# Antibody substitutions against a DUF7768 domain protein

The antibody Fv in this study covered a mostly helical surface of a DUF7768 domain-containing protein from Thermoanaerobacteraceae. Acidic and basic side chains crowded this surface, with exposed leucines among them and loops alongside. All structures and binding outcomes described here were computed, not measured.

Target: MSKFVYICHPYSANPSANKVKFYKIFRFIKNNFKEVVPFSPVHAFGEFYDDRKEEDRREVLKLCTDVLKRCDEVWVFGNWQSSEGCRLEVKTAENEGIKVRFFNDEEVGL

Starting Fv: VH: QITLKESGPTLVKPTQTLTLTCTVSGFSLTSYYVHWIRQPPGKALEWLGVIDLDGSTDYNAAFMSRLTITKDNSKNQVVLTMNNMDPVDTATYYCARRQPFESRLDYWGQGTLVTVSS VL: DIQMTQSPSSLSASVGDRVTITCKASQDVGIFVAWYQQKPGKAPKLLIYDASFRFTGVPDRFSGSGYGTDFTFTISSLQPEDIATYFCQQGFDGVTTFGQGTKLEIK

Predicted complex (target, then binder):
Amino acid sequence: MSKFVYICHPYSANPSANKVKFYKIFRFIKNNFKEVVPFSPVHAFGEFYDDRKEEDRREVLKLCTDVLKRCDEVWVFGNWQSSEGCRLEVKTAENEGIKVRFFNDEEVGL
Amino acid sequence: QITLKESGPTLVKPTQTLTLTCTVSGFSLTSYYVHWIRQPPGKALEWLGVIDLDGSTDYNAAFMSRLTITKDNSKNQVVLTMNNMDPVDTATYYCARRQPFESRLDYWGQGTLVTVSS
Amino acid sequence: DIQMTQSPSSLSASVGDRVTITCKASQDVGIFVAWYQQKPGKAPKLLIYDASFRFTGVPDRFSGSGYGTDFTFTISSLQPEDIATYFCQQGFDGVTTFGQGTKLEIK
């Protein structure tokens, strides 16, 4: 039975570099876990919103948490505590009773 | 060492224009936002406005008709101008910084008391 | 405008007591609530951000929790140096609003 997994990793402070990390995380998950469907919020929403605009940022954070609430698990990568979006996502998952799993950079190759 | 310091007159007469300068150190105004907040004696904190990285501003609607925030990145200065001062505007005025993509005010100036009286 | 209603407005407690202060937002602010300590004659200092994260150098006795509209700030064991006024602040949507403050005194 496939799990739908929300990828949580910092983005906004360095969009170009972090988008590459989302790609690497996606490949890591597909290479190492069977029956997991990873969801990349930056690839789903990033082209529709300008994250530098406060209104767009708040709207995209809301869209991301709405999707997260429908995922089976949230998988957390990178220095998530330094990112407002990641802190929101982890706390939302905890509040909704959604399992959160943390990965360190070494096991992912980041 | 991150610091913010407010400077300007401590006494202003009614109807005069207040000009306060926030001088920052330990960070760049091209990388952080600066907010102005005031606190009347014994009362709650009251947000006045913010100046963004590119010089764009947003103001509390209650003050926007008489409030201007500007900055000079090379001088590390953020300037608050408030027209038509009234005794009810007597307060301690603070500047505080905010990191982009964050919502908290992590470092505050010591504040400067401005008294408005004839 | 998002309003932050803070309670109680004042509080008296003994050293070692557990102290709890609450803020209620007039609409959903997610986790974007911060808590500040202000000692008499001093500027506010950030203690807690994003509802529950301690700022650098903040002692473990200070904590926060909450999500959506209801937020709590706790001092687990009150110390003499904790005499201050405490403010909550919402930072949702770029517009900043403060609670009215809670003045904390020691018996």

HC and LC mark the antibody's heavy and light chains, each numbered sequentially. Every mutant was built on and compared with the best design so far, called the reference.

1. HC Y33A removed a CDR-H1 ring that only grazed target E54. Predicted binding was much weaker, and the starting Fv remained the reference. The mutant could not be placed reliably on the target. So light a contact does not explain the loss, though the tyrosine may have supported neighboring loops.

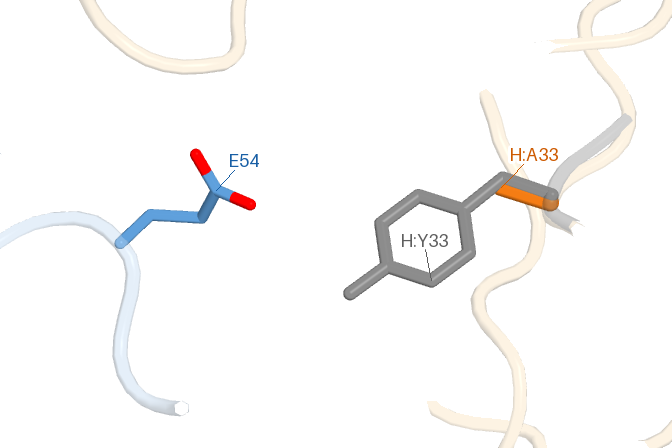
HC Y33A overlaid on the reference pose near target E54, with the old side chain gray, the new one orange and target residues blue. Each close-up shows one of several predicted models, with close polar atoms joined by dashes; the text counts only contacts that most of the models share.

2. LC G94I added a branched side chain to CDR-L3, where glycine had scarcely reached target E54. The mutant was predicted to bind more tightly and became the reference. Isoleucine rested against target E54 and R58, probably filling space beside the nonpolar stems of these charged residues.

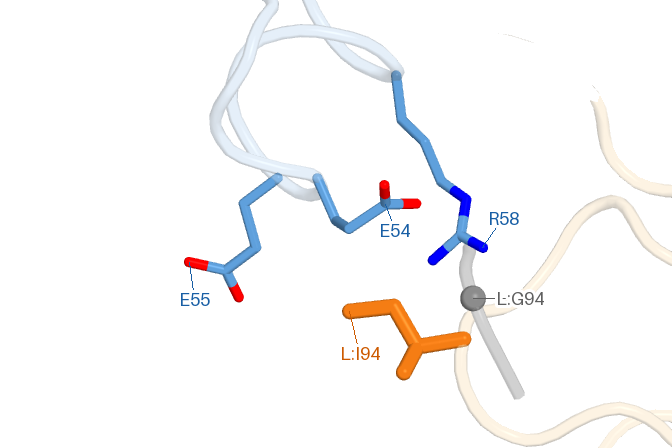
LC G94I with target E54, E55 and R58.

3. HC E102W + LC I94E replaced a CDR-H3 glutamate, salt-bridged to target R87 and close to target E84, along with the newly added isoleucine. The pair was predicted to destabilize the complex greatly and was dropped. No dependable pose emerged. Losing the salt bridge, adding bulk or placing an acid near target E54 could each have contributed.

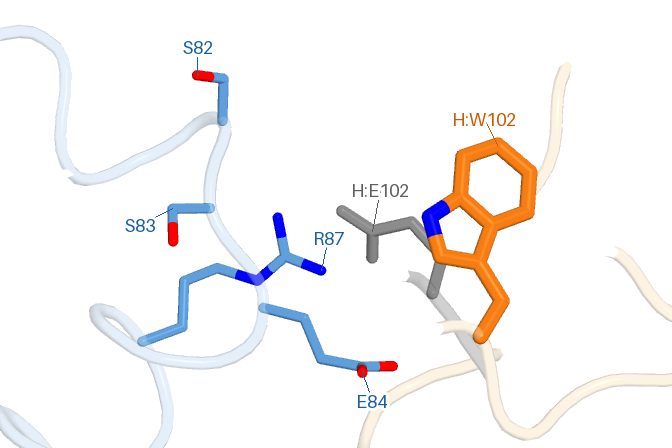
HC E102W with target S82, S83, E84 and R87.

4. LC S52E + LC F92Q changed a CDR-L2 serine that brushed target K91 and a CDR-L3 phenylalanine whose backbone hydrogen-bonded to target R58. Together they were expected to hurt badly, so the reference stood. LC E52 formed a salt bridge with target K91, LC Q92 kept the backbone bond, and LC G91 gained one to target R58. However, LC F53 lost its packing against target K91. That packing may have outweighed the new polar contacts.

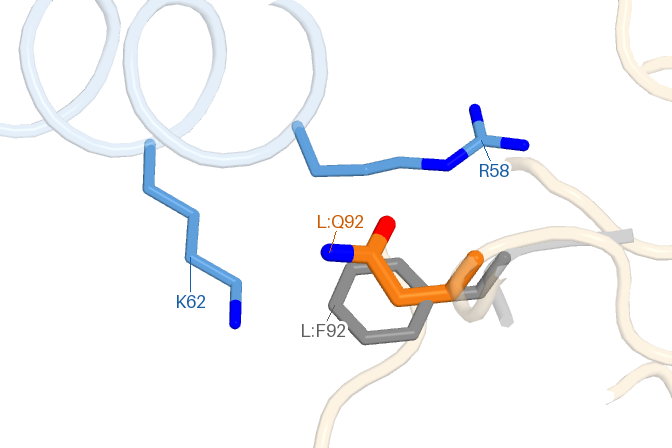
LC F92Q with target R58 and K62.

5. HC E102A + LC F32K removed the glutamate paired with target R87 and a CDR-L1 ring lying against target L61, E84 and L88. This mutant was predicted to bind far more weakly and was set aside. Its position on the target was uncertain. Both the missing salt bridge and a charge forced against leucines were plausible causes.

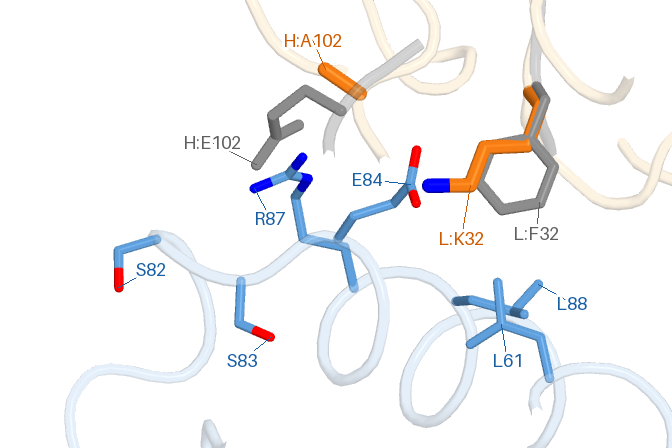
HC E102A + LC F32K overlaid on the reference pose, with target L61, E84, R87 and L88.

6. HC S103N + LC F32D altered a CDR-H3 serine, whose backbone bonded to target E84, and the same CDR-L1 ring. Predicted binding was far weaker, and neither substitution was kept. Modelling gave no trustworthy pose. Aspartate, like lysine, probably suited the leucine patch poorly and may also have repelled target E84, but the asparagine's share could not be separated.

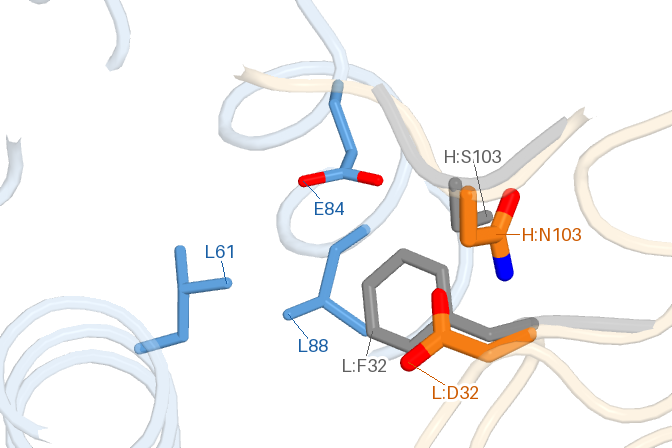
HC S103N + LC F32D overlaid on the reference pose, with target L61, E84 and L88.

7. LC I31W + LC F53W enlarged a CDR-L1 residue touching target R87, L88 and K91 and a CDR-L2 residue touching target W80, R87 and K91. The combination was expected to hurt severely and was discarded. No binding geometry could be assigned with confidence. Two tryptophans may have overcrowded the same stretch of helix.

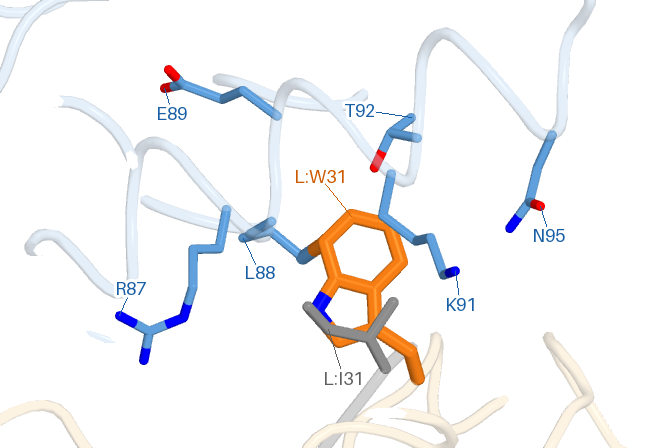
LC I31W with target R87, L88, K91 and T92.

8. LC D50P replaced a CDR-L2 aspartate that formed a salt bridge with target R87 while sitting near target E84. It was predicted to destabilize the complex sharply, leaving the reference unchanged. The mutant's pose was unresolved. Proline removes the charge and restricts the backbone, and either effect could have been responsible.

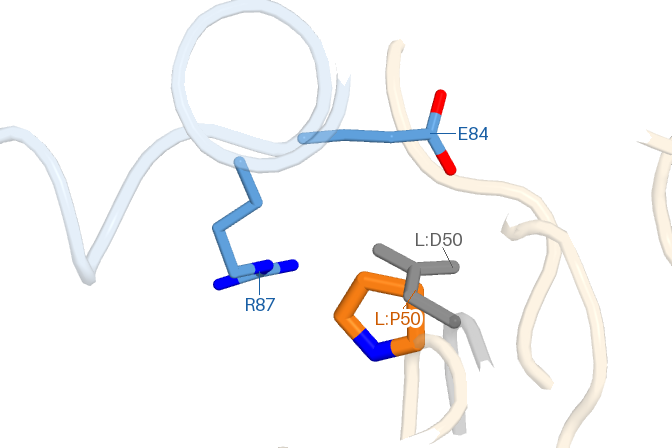
LC D50P with target E84 and R87.

9. HC D52Y + LC G30L changed positions in CDR-H2 and CDR-L1 that had no consistent contact with the target. Predicted binding was much stronger, and this mutant became the reference. The tyrosine lay against target E54 and the leucine against target L88, although HC F101 lost contact with target A13. Extra buried surface was the likely benefit, but neither substitution was tested alone.

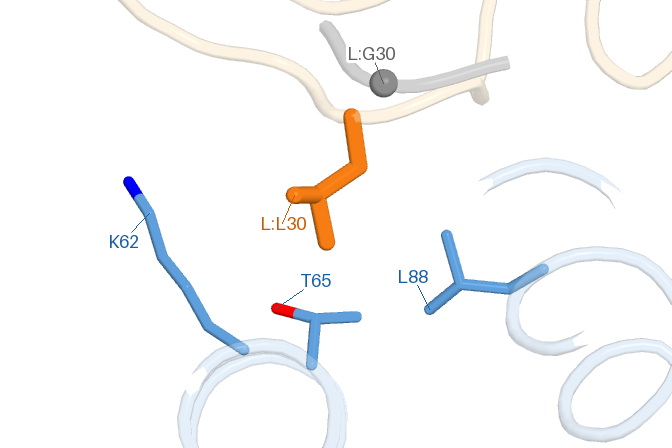
LC G30L with target K62, T65 and L88.

10. HC E102S + LC F53R exchanged the glutamate bridging to target R87 and the ring covering target W80, R87 and K91. The mutant was predicted to bind much more weakly and was not retained. Serine only skimmed target E84, while the new arginine pressed against the like-charged target R87. LC I31 and LC Y49 both lost their packing on that residue, though LC I31 gained contact with target K91. Trading attraction for repulsion probably disrupted this region.

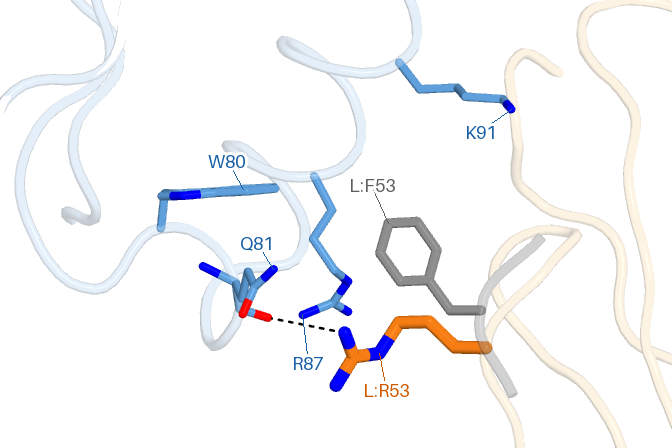
LC F53R with target W80, Q81, R87 and K91.

11. HC D54E + LC F92Q lengthened a CDR-H2 acid with no lasting target contact and replaced the phenylalanine that now met target R58 through both packing and a backbone hydrogen bond. The pair was expected to help and was carried forward as the reference. HC E54 still made no steady contact, and glutamine kept only the backbone bond. Elsewhere, HC F101 regained target A13 and LC I31 gained target K91, while HC Y33 lost a hydrogen bond to target E54 and LC I94 lost contact with target E55. These mixed shifts did not clearly explain the gain. Because LC F92Q also appeared in mutant 4, LC S52E became the likelier culprit there, although the backgrounds differed.

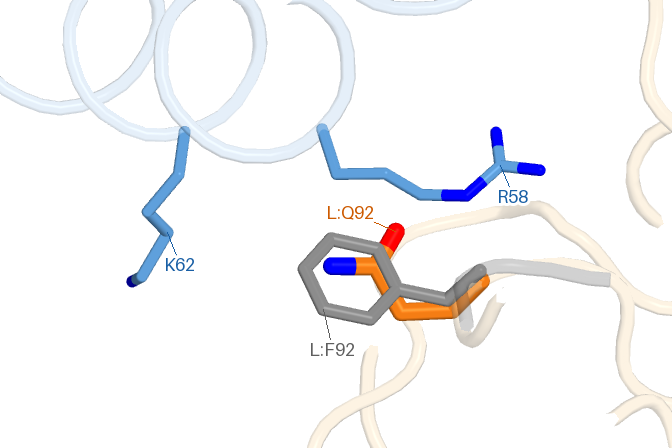
LC F92Q with target R58 and K62.

12. HC F101D put an acid in place of a CDR-H3 phenylalanine that nestled among target S12, A13, D51, R52 and R57, with its backbone bonded to the last of these. Predicted binding was weaker, so phenylalanine stayed. Aspartate made a hydrogen bond to target S12 and a salt bridge with target R57, but sat near the like-charged target D51. The polar gains apparently did not repay the lost packing.

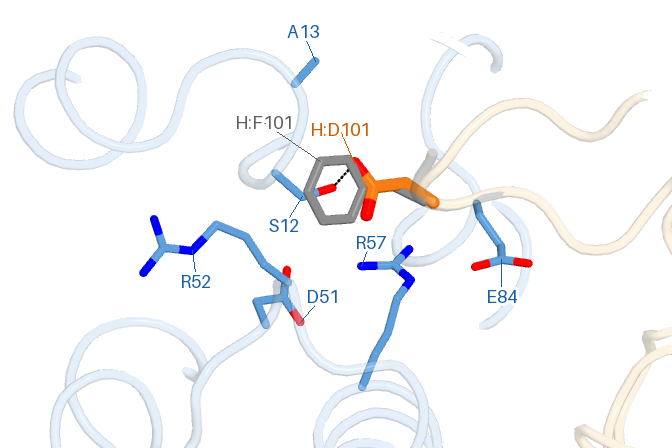
HC F101D with target S12, A13, D51, R52 and R57.

13. HC F101W + LC F53W enlarged that same ring and the one lying over target W80, R87 and K91. This mutant was predicted to bind more weakly and was passed over. Both tryptophans preserved the earlier contacts, and LC W53 added a hydrogen bond to target Q81. The contacts therefore did not account for the decline, though the larger rings may have fitted less comfortably.

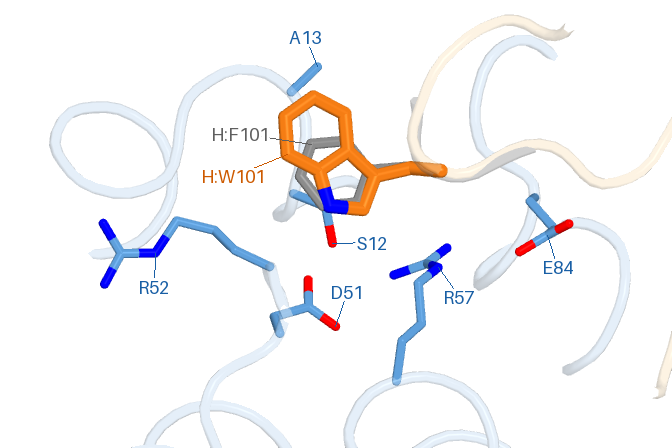
HC F101W with target S12, A13, D51, R52 and R57.

14. HC F101T + LC Y49E replaced the CDR-H3 ring again, together with a framework tyrosine resting on target R87. The substitutions were predicted to destabilize the complex heavily, and the reference held. No reliable arrangement was found. Losing aromatic packing at two sites probably cost more than an extra acid near target R87 could return.

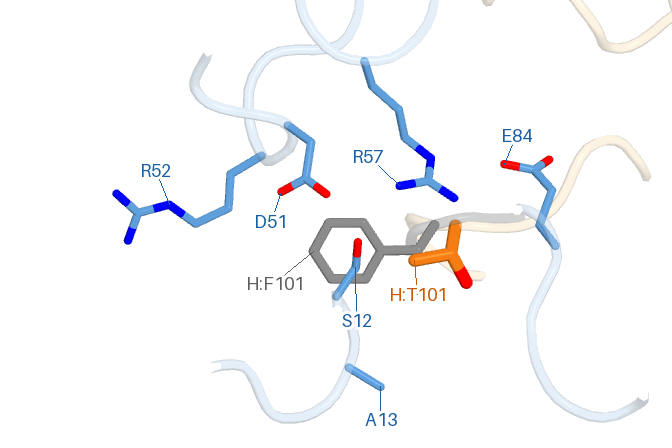
HC F101T overlaid on the reference pose, with target S12, A13, D51, R52 and R57.

15. HC E102H + LC F53Y replaced the glutamate paired with target R87 and added a hydroxyl to the ring touching target W80, R87 and K91. Predicted binding was far weaker, and the pair was rejected. Histidine bonded to the backbone of target S82 and leaned on target E84, while the tyrosine no longer reached target W80. HC Y52 and HC R98 lost their contacts with target E54, and CDR-H1 and CDR-H2 gained contacts with target D51 and R52. Losing the bridge to target R87 may have let the heavy chain shift, although the tyrosine could have contributed.

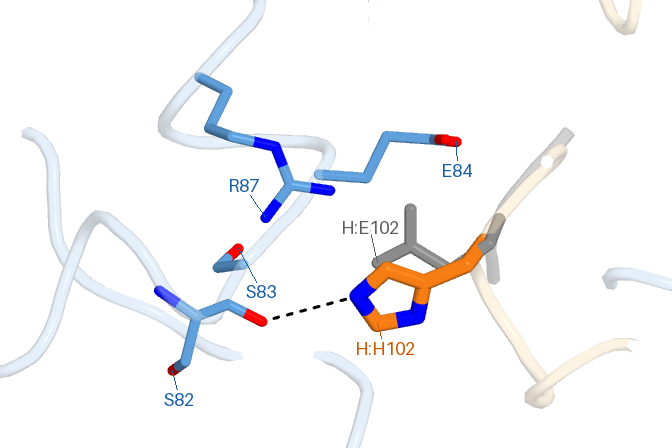
HC E102H with target S82, S83, E84 and R87.

The best design overall was mutant 11, carrying HC D52Y + HC D54E + LC G30L + LC F92Q + LC G94I. It was predicted to bind far more tightly than the starting Fv, and its interface was modelled with confidence.

Final Fv: VH: QITLKESGPTLVKPTQTLTLTCTVSGFSLTSYYVHWIRQPPGKALEWLGVIYLEGSTDYNAAFMSRLTITKDNSKNQVVLTMNNMDPVDTATYYCARRQPFESRLDYWGQGTLVTVSS VL: DIQMTQSPSSLSASVGDRVTITCKASQDVLIFVAWYQQKPGKAPKLLIYDASFRFTGVPDRFSGSGYGTDFTFTISSLQPEDIATYFCQQGQDIVTTFGQGTKLEIK

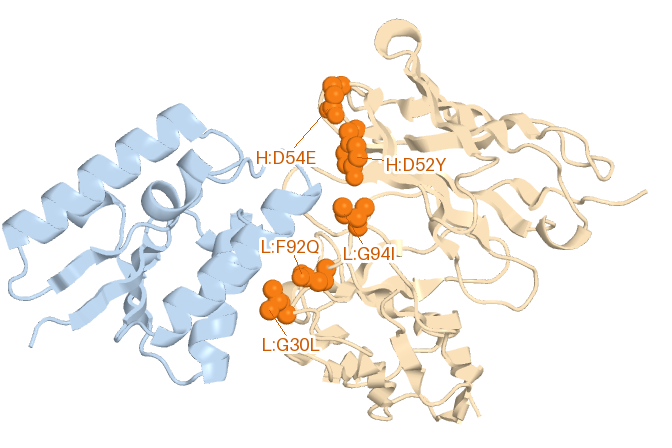
The final complex, with the target pale blue, the Fv pale orange and side chains that differ from the start as orange spheres.

For this target, the predictions favored acids at HC 102 and LC 50 to pair with target R87, and LC I31, Y49 and F53 to pack around it. Every mutant lacking either acid fared much worse, although HC E102 was never changed alone. Nonpolar side chains at LC 30 and 32 suited the patch around target L88, phenylalanine was the preferred residue among those tried at HC 101, and HC Y33 was worth keeping despite its light contact. Target E54 was held by a salt bridge from HC R98 and packing from HC Y52 and LC I94.

More broadly, the predictions favored adding hydrophobic or aromatic side chains where the antibody had made little contact. They went against mutants that put charges in place of well-packed rings, enlarged established contacts to tryptophan or placed proline at LC 50. A new salt bridge or hydrogen bond was not by itself a sign of stronger predicted binding.